# Mutational analysis of a minibinder designed against a Rhizopus delemar cyclophilin-type domain

The target is the PPIase cyclophilin-type domain of peptidyl-prolyl cis-trans isomerase-like 2 from Rhizopus delemar.

Target sequence: KKSYARIITNYGNINVELFSDKKPKTCHNFIELAKTGYYNDVIFHRNIKKFMIQGGDPTGTGKGGESIWKRYFPDEIKTTLKHDARGVLSMANRGKDTNGSQFFITYAAAPHLDGLHTVFGKVVGGLDVLSKLESIPVDEKDRPEREIKIKQIQM

Starting minibinder sequence: MLITQEEIISFLKEELGFSEEEAEEFLDKFLLWIDDDDEEFPITDFFAFLFRKGLGGYAEVLREFASR

Folding the sequences together gives this model.
Amino acid sequence: KKSYARIITNYGNINVELFSDKKPKTCHNFIELAKTGYYNDVIFHRNIKKFMIQGGDPTGTGKGGESIWKRYFPDEIKTTLKHDARGVLSMANRGKDTNGSQFFITYAAAPHLDGLHTVFGKVVGGLDVLSKLESIPVDEKDRPEREIKIKQIQM
Amino acid sequence: MLITQEEIISFLKEELGFSEEEAEEFLDKFLLWIDDDDEEFPITDFFAFLFRKGLGGYAEVLREFASR
């Protein structure tokens, strides 16, 4: 049984499949944060062309965000799930076993991240929206000059 | 995986051929970009900065370097 989420942004919707069977803690965290509205009105604070877009920090600073358990939780690394394409959904972190709420979506394969970040889903719809986001200009800190935000994430 | 300021300097000099001065200048720009002056950082923050500077092609070299 597959799990899906719709990330509703101010630029359109991105539909993702969640690998709940292979990444149960990570997907549970994402799903519960979505259901509680934790991601509502949260921006994508870092957007780097040809690499990835990152968000999910309610503080908007890149230094915040908590898991549904209010503490870091362990990586769920499996060698068969890799950052091997555009549209891979993966957890941001601050080193081993420091998952909170922040996540990113790749714009291109990023094999240098394999084994360091938990891949927990993939984009299955809205690749045109993803391309639109990639085109938005960024400032000196790679912060979008026009705000890109999650209105809500629907299960 | 974390990477230190010293390791960043070593990577830039040893793998990318920067002079000491060039490496220090690059590091200073990274520290301003991350808005942080800690001694170590998540390596993914430095990967991101490499991509920002058009040096994303060295990301796998950096991954290998940091694994030594």
């Amino acid at each position: 049984k597959k799990s899906y989420a719709r990330i509703i942004t101010n630029y359109g919707n991105i539909n993702v499949e969640l690998f709940s069977d292979k990444k149960p803690k990570t997907c549970h965290n994402f799903i519960e944060l979505a259901k509680t509205g934790y991601y509502n009105d949260v921006i994508f604070h870092r957007n780097i062309k040809k690499f990835m877009i990152q968000g999910g920090d309610p503080t908007g600073t890149g230094k915040g965000g908590e898991s549904i358990w209010k503490r870091y939780f362990p990586d769920e690394i499996k060698t068969t799930l890799k950052h091997d394409a555009r549209g891979v959904l993966s957890m941001a972190n601050r080193g081993k076993d420091t998952n909170g709420s922040q996540f990113f979506i790749t714009y291109a394969a990023a094999p240098h991240l394999d084994g360091l970040h938990t891949v927990f889903g993939k984009v299955v719809g809205g690749l045109d929206v993803l391309s639109k986001l990639e085109s938005i200009p960024v400032d000196e800190k790679d912060r979008p000059e026009r705000e890109i935000k999650i209105k809500q994430i629907q299960m | 995986m974390l990477i230190t300021q010293e390791e960043i300097i070593s990577f830039l000099k040893e793998e990318l051929g920067f002079s000491e001065e060039e490496a220090e200048e690059f590091l200073d720009k990274f520290l301003l970009w991350i808005d942080d002056d800690d001694e170590e950082f998540p390596i993914t923050d430095f990967f991101a900065f490499l991509f920002r500077k058009g040096l994303g092609g060295y990301a796998e070299v950096l991954r290998e370097f940091a694994s030594r």

All structures and effects on binding described here are computed predictions, not measurements.

## Variant 1

Mutating the binder's arginine 63 to lysine should make binding weaker. In the parent, here the starting design, Arg63 on helix 4 hydrogen-bonds to the backbone of target His112 and Asp114 and rests against target Leu116. Lysine still reaches these residues but loses the hydrogen bond to His112. Its amine probably bridges the backbone less well than the broad guanidinium group, and arginine is retained.

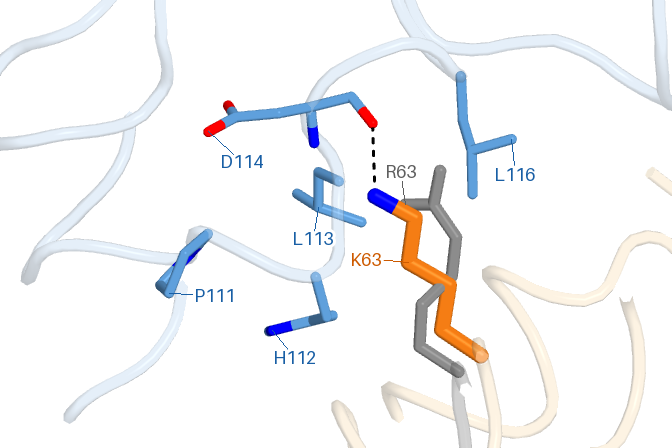
Arginine 63 to lysine, with the old side chain in gray, the new one in orange, and target Pro111, His112, Leu113, Asp114 and Leu116 in blue. Only one of the repeated predictions is pictured each time, with dashes for its possible hydrogen bonds; only those that persist from model to model count as bonds in the text.

## Variant 2

Taken together, the binder mutations tryptophan 33 to tyrosine, aspartate 35 to glutamate, proline 42 to glutamate and arginine 52 to valine appear to disfavor predicted binding strongly. The variant cannot be placed reliably on the target. Valine cannot reproduce the salt bridge from binder Arg52 to target Asp142 or its hydrogen bonds to the neighboring target backbone. That loss may contribute, but the four effects cannot be separated. The parent is unchanged.

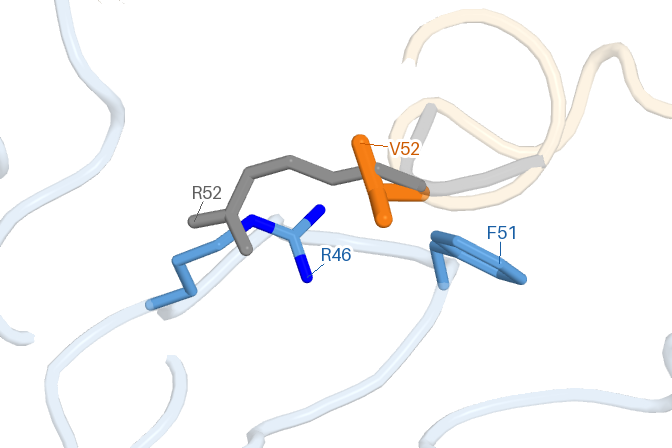
Arginine 52 to valine, with the old binder superposed on the new pose and target Arg46 and Phe51 drawn.

## Variant 3

Against the parent, alanine 59 to valine is predicted to bind worse. Both side chains project from binder helix 4 onto target His112. The variant is set aside despite new contacts between binder Glu60 and target His112 and a salt bridge from binder Asp36 to target Arg94. The contacts do not explain the decline, although a β-branched residue generally suits a helix less well than alanine.

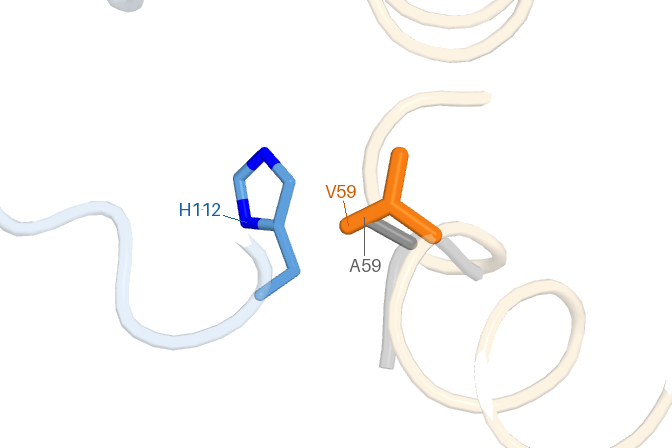
Alanine 59 to valine beside target His112.

## Variant 4

Changing the binder's proline 42 to glutamate is expected to weaken binding. Pro42, on strand 2, lies against target Arg94. Glutamate preserves that contact and adds a hydrogen bond to the backbone of target Gly95. Proline's restraint on the binder backbone may be worth more than the added bond, and proline stays.

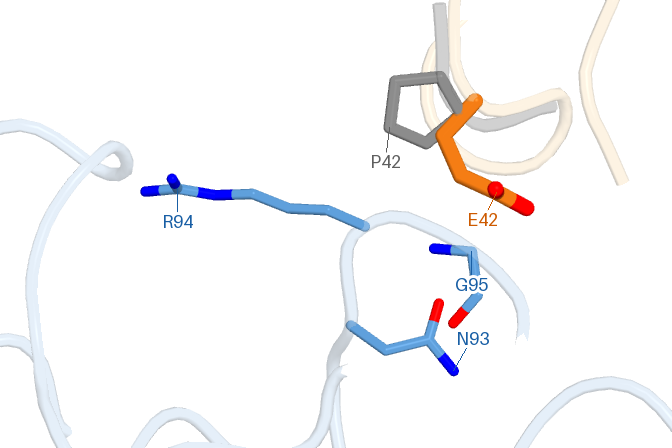
Proline 42 to glutamate with target Asn93, Arg94 and Gly95.

## Variant 5

Taken on its own, isoleucine 34 to tyrosine appears to disfavor modelled binding. Ile34, on binder helix 2, only grazes target Arg46 and Lys63, and tyrosine merely brushes target Arg94. Nearby, target Lys141 loses its backbone hydrogen bond with binder Leu32 and gains a salt bridge with binder Asp35. The larger ring may shift this segment without earning a substantial contact itself. It is not kept.

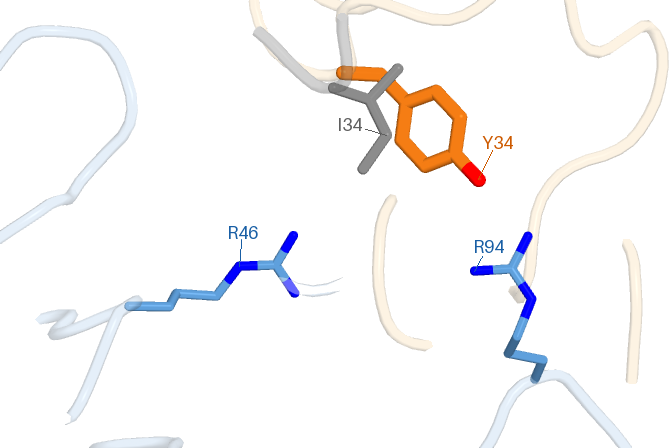
Isoleucine 34 to tyrosine with target Arg46 and Arg94.

## Variant 6

Relative to the parent, a binder combining aspartate 35 to tryptophan, phenylalanine 47 to aspartate, phenylalanine 51 to tryptophan and alanine 59 to glutamine is predicted to be far worse. No dependable binding mode emerges, and the set is discarded. In the parent, binder Phe47 and Phe51 on helix 3 cover a patch formed by target Phe51, His112 and Leu113. A carboxylate on this largely nonpolar surface is plausibly costly, though added bulk at the other positions could also matter.

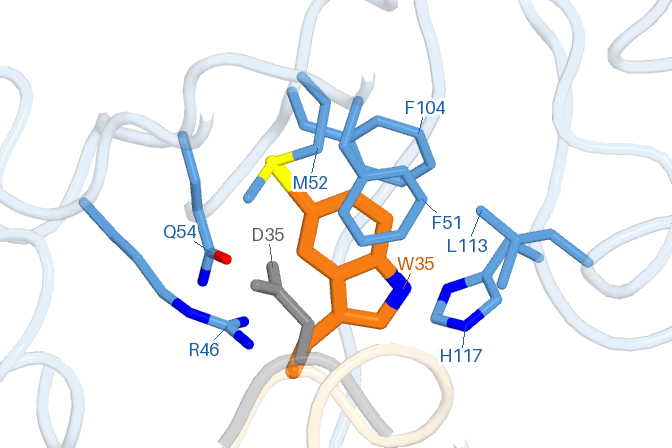
Aspartate 35 to tryptophan, with the old binder superposed on the new pose and target residues including Arg46, Phe51, Leu113 and His117.

## Variant 7

Mutating the binder's tryptophan 33 to lysine is predicted to make binding much weaker. Trp33, on helix 2, lies against target Arg46 and Lys141 and hydrogen-bonds to target Asp142. With lysine, the binder's placement becomes uncertain. A flexible cation is probably a poor substitute for a flat ring between positively charged side chains. The parent stands.

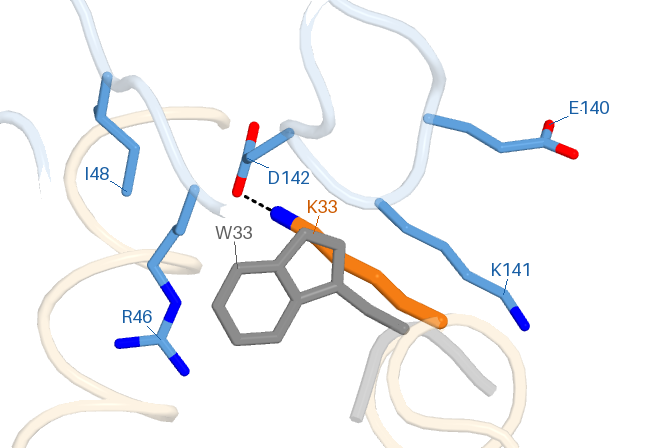
Tryptophan 33 to lysine with target Arg46, Ile48, Glu140, Lys141 and Asp142.

## Variant 8

On its own, the binder mutation phenylalanine 51 to tyrosine appears to favor predicted binding. The helix 3 ring still meets target Phe51 and His112, and binder Arg63 now also settles against target His112. No hydrogen bond to the target is seen for the new hydroxyl, so the benefit may come from subtly better seating. This variant becomes the parent.

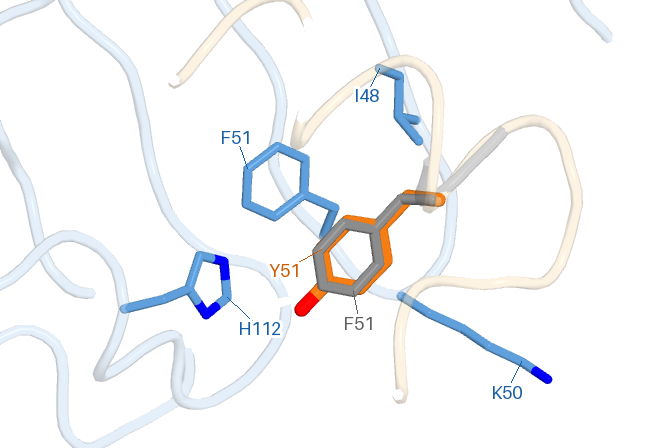
Binder phenylalanine 51 to tyrosine with target Ile48, Lys50, Phe51 and His112.

## Variant 9

Compared with the new parent, a binder carrying leucine 32 to glutamine, tyrosine 51 to glutamate, alanine 59 to histidine and arginine 63 to serine is computed to be far worse. The complex has no well-defined geometry. Three of the replaced residues contact target His112, so the set probably dismantles the packing around it, although no single mutation can be blamed. None is carried forward.

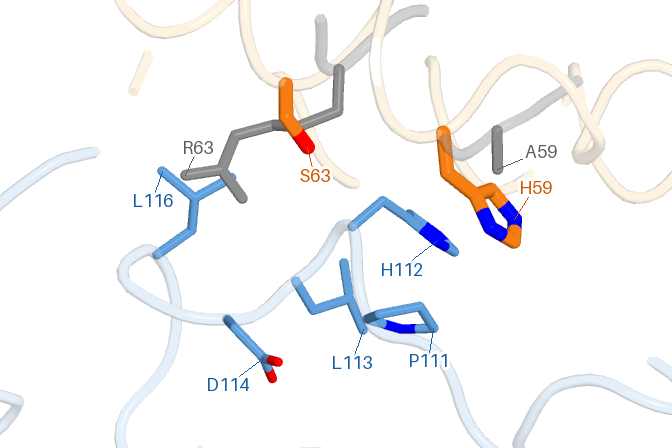
Arginine 63 to serine and alanine 59 to histidine with target Pro111, His112, Leu113, Asp114 and Leu116.

## Variant 10

Adding the mutation valine 61 to lysine to the binder is expected to make binding tighter. Neither side chain at this helix 4 position makes lasting contact with the target, and binder Glu60 loses its packing against target Pro111. The contacts therefore do not account for the gain, which may reflect an effect on the binder's own fold. Lys61 joins Tyr51 in the parent.

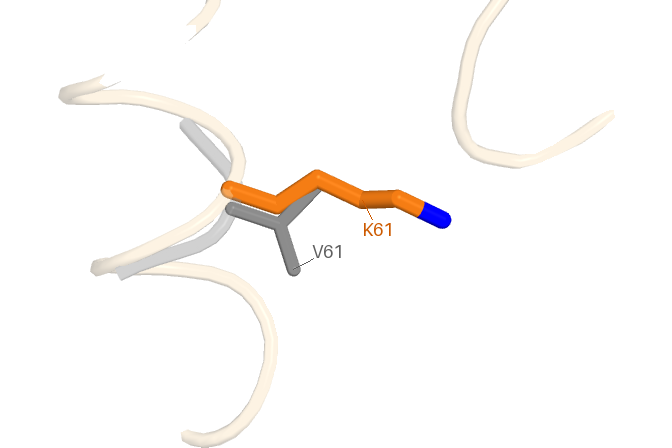
Valine 61 to lysine, with no target residue near enough to draw.

## Variant 11

As a group, the binder mutations serine 10 to glutamate, leucine 31 to lysine, tryptophan 33 to tyrosine and lysine 61 to threonine appear roughly neutral for predicted binding. Of these positions, only 33 steadily engages the target. Tyrosine gives up target Arg46 but keeps the Lys141 contact and the hydrogen bond to Asp142, suggesting that another aromatic donor can serve here. Elsewhere, gains such as a backbone hydrogen bond between binder Ile34 and target Lys63 accompany losses such as the contact between binder Thr44 and target Leu113. The parent is retained.

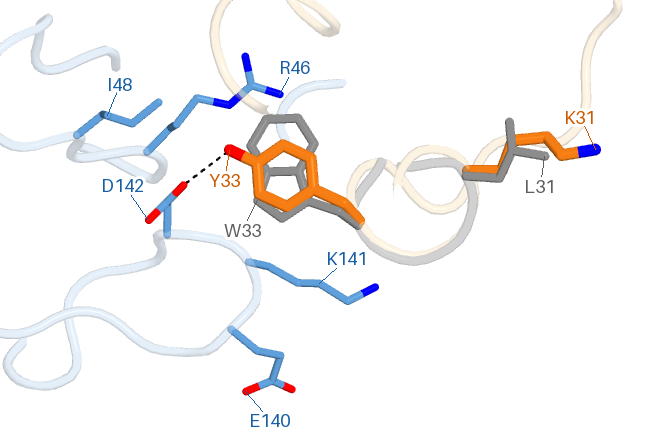
Tryptophan 33 to tyrosine and leucine 31 to lysine with target Arg46, Ile48, Glu140, Lys141 and Asp142.

## Variant 12

Against the parent, leucine 32 to aspartate is predicted to be about equivalent. This residue of binder helix 2 makes a backbone hydrogen bond with target Lys141 in both designs, which may explain why so different a side chain is tolerated. Binder Met1 loses its contact with target Leu116 at no evident net cost. The mutation is not adopted.

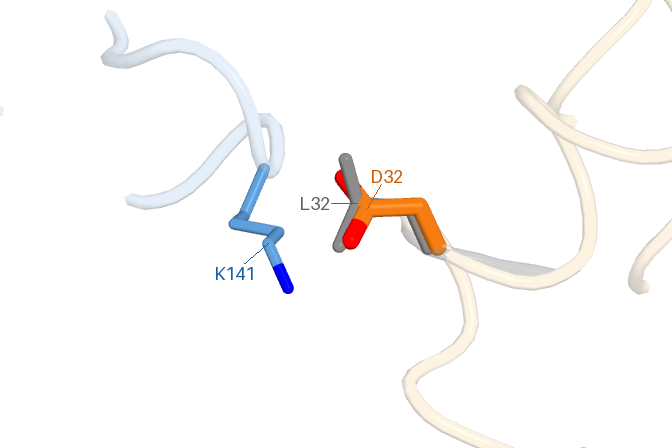
Leucine 32 to aspartate beside target Lys141.

## Variant 13

Introducing tryptophan 33 to tyrosine, threonine 44 to aspartate, glutamate 60 to methionine and serine 67 to glutamate into the binder should leave predicted binding about the same. Binder Tyr33 again hydrogen-bonds to target Asp142. On binder helix 3, Asp44 keeps the hydrogen bond to target His117 but loses threonine's packing against it and Leu113. On helix 4, Met60 rests on target Pro111 and His112, which glutamate only skimmed, while binder Glu67 makes no steady contact. Gains and losses may cancel, and the parent is unchanged.

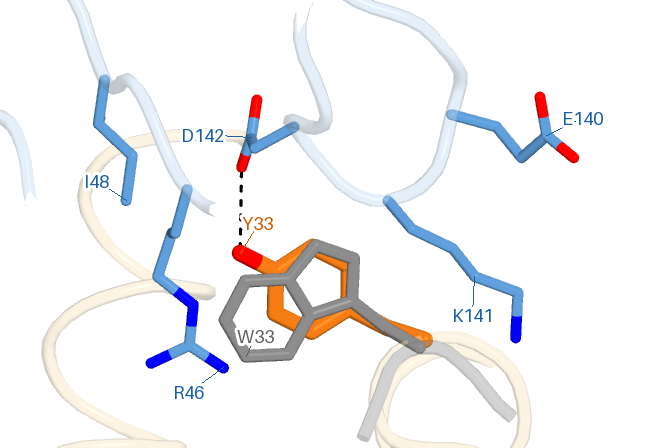
Tryptophan 33 to tyrosine with target Arg46, Ile48, Glu140, Lys141 and Asp142.

## Variant 14

Taken alone in the current parent, alanine 59 to valine appears to disfavor computed binding. Valine still touches target His112. Binder Asp35 and Asp36 gain polar contacts with target Lys63 and Arg94, respectively, while binder Tyr51 loses a contact with target Lys50. A decline in two backgrounds supports the inference that this site suits a small, helix-favoring residue, and alanine is kept.

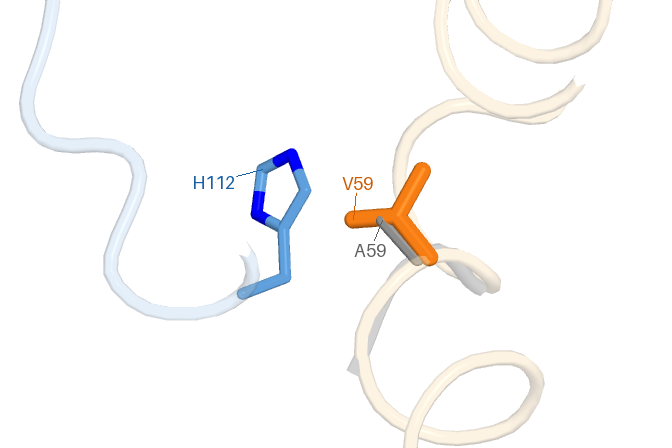
Alanine 59 to valine next to target His112.

## Variant 15

Relative to the parent, a binder with tryptophan 33 to tyrosine, threonine 44 to serine, arginine 52 to histidine and serine 67 to glutamate is predicted to be slightly better. On binder helix 3, His52 replaces arginine's salt bridge to target Asp142 with a hydrogen bond, and keeps the bond to the backbone of target Glu140 but not Asp139. Binder Tyr33 also bonds to target Asp142. Binder Ser44 holds the bond to target His117 without threonine's packing, and binder Glu67 stays out of the interface.

Binder Ile34 gains a backbone hydrogen bond with target Lys63, while binder Ala48 and Tyr51 lose contacts with target Phe51 and Lys50, respectively. The small gain cannot be assigned to one mutation, and all four are carried forward.

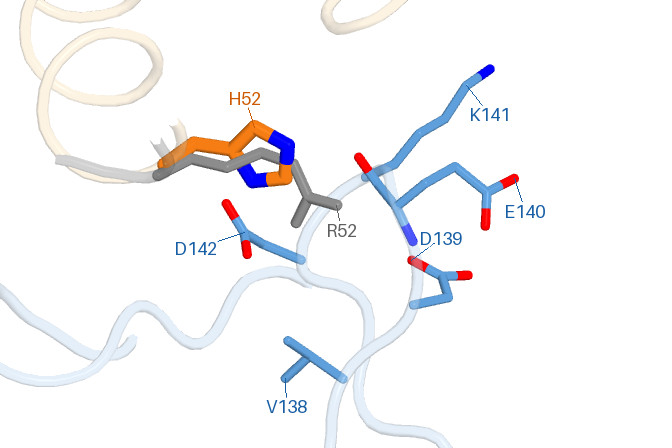
Arginine 52 to histidine with target Val138, Asp139, Glu140, Lys141 and Asp142.

## Final design and target preferences

Variant 15 is the best design overall, differing from the start at Tyr33, Ser44, Tyr51, His52, Lys61 and Glu67. It is predicted to bind far better than the starting design, and its interface is modelled with confidence.

Final sequence: MLITQEEIISFLKEELGFSEEEAEEFLDKFLLYIDDDDEEFPISDFFAFLYHKGLGGYAEKLREFAER

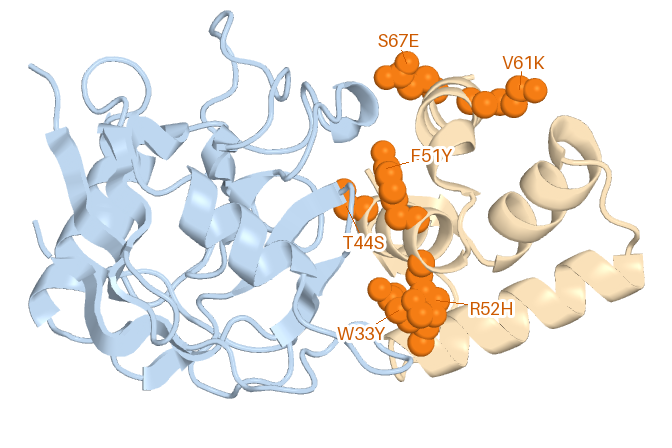
The final complex, with the target in pale blue, the binder in pale orange and side chains that differ from the start as orange spheres.

Around target His112, the predictions favor aromatic residues at binder positions 47 and 51, with tyrosine preferred to phenylalanine at 51, together with a small alanine at 59 and an arginine at 63 that bridges the target backbone. At the target loop from Glu140 to Asp142, they favor an aromatic hydrogen-bond donor at binder position 33 and histidine or arginine at 52. A short polar residue at binder position 44 engages target His117. Binder Asp45 pairs with target Arg46, although its contribution is untested. Proline at binder position 42 and lysine at 61 fare better than glutamate and valine, respectively, perhaps through the fold.

The predictions disfavor lysine at binder positions 33 and 63, tyrosine at 34 and valine at 59. They also argue against acidic replacements for the rings at 47 and 51, though that evidence comes only from combined mutations.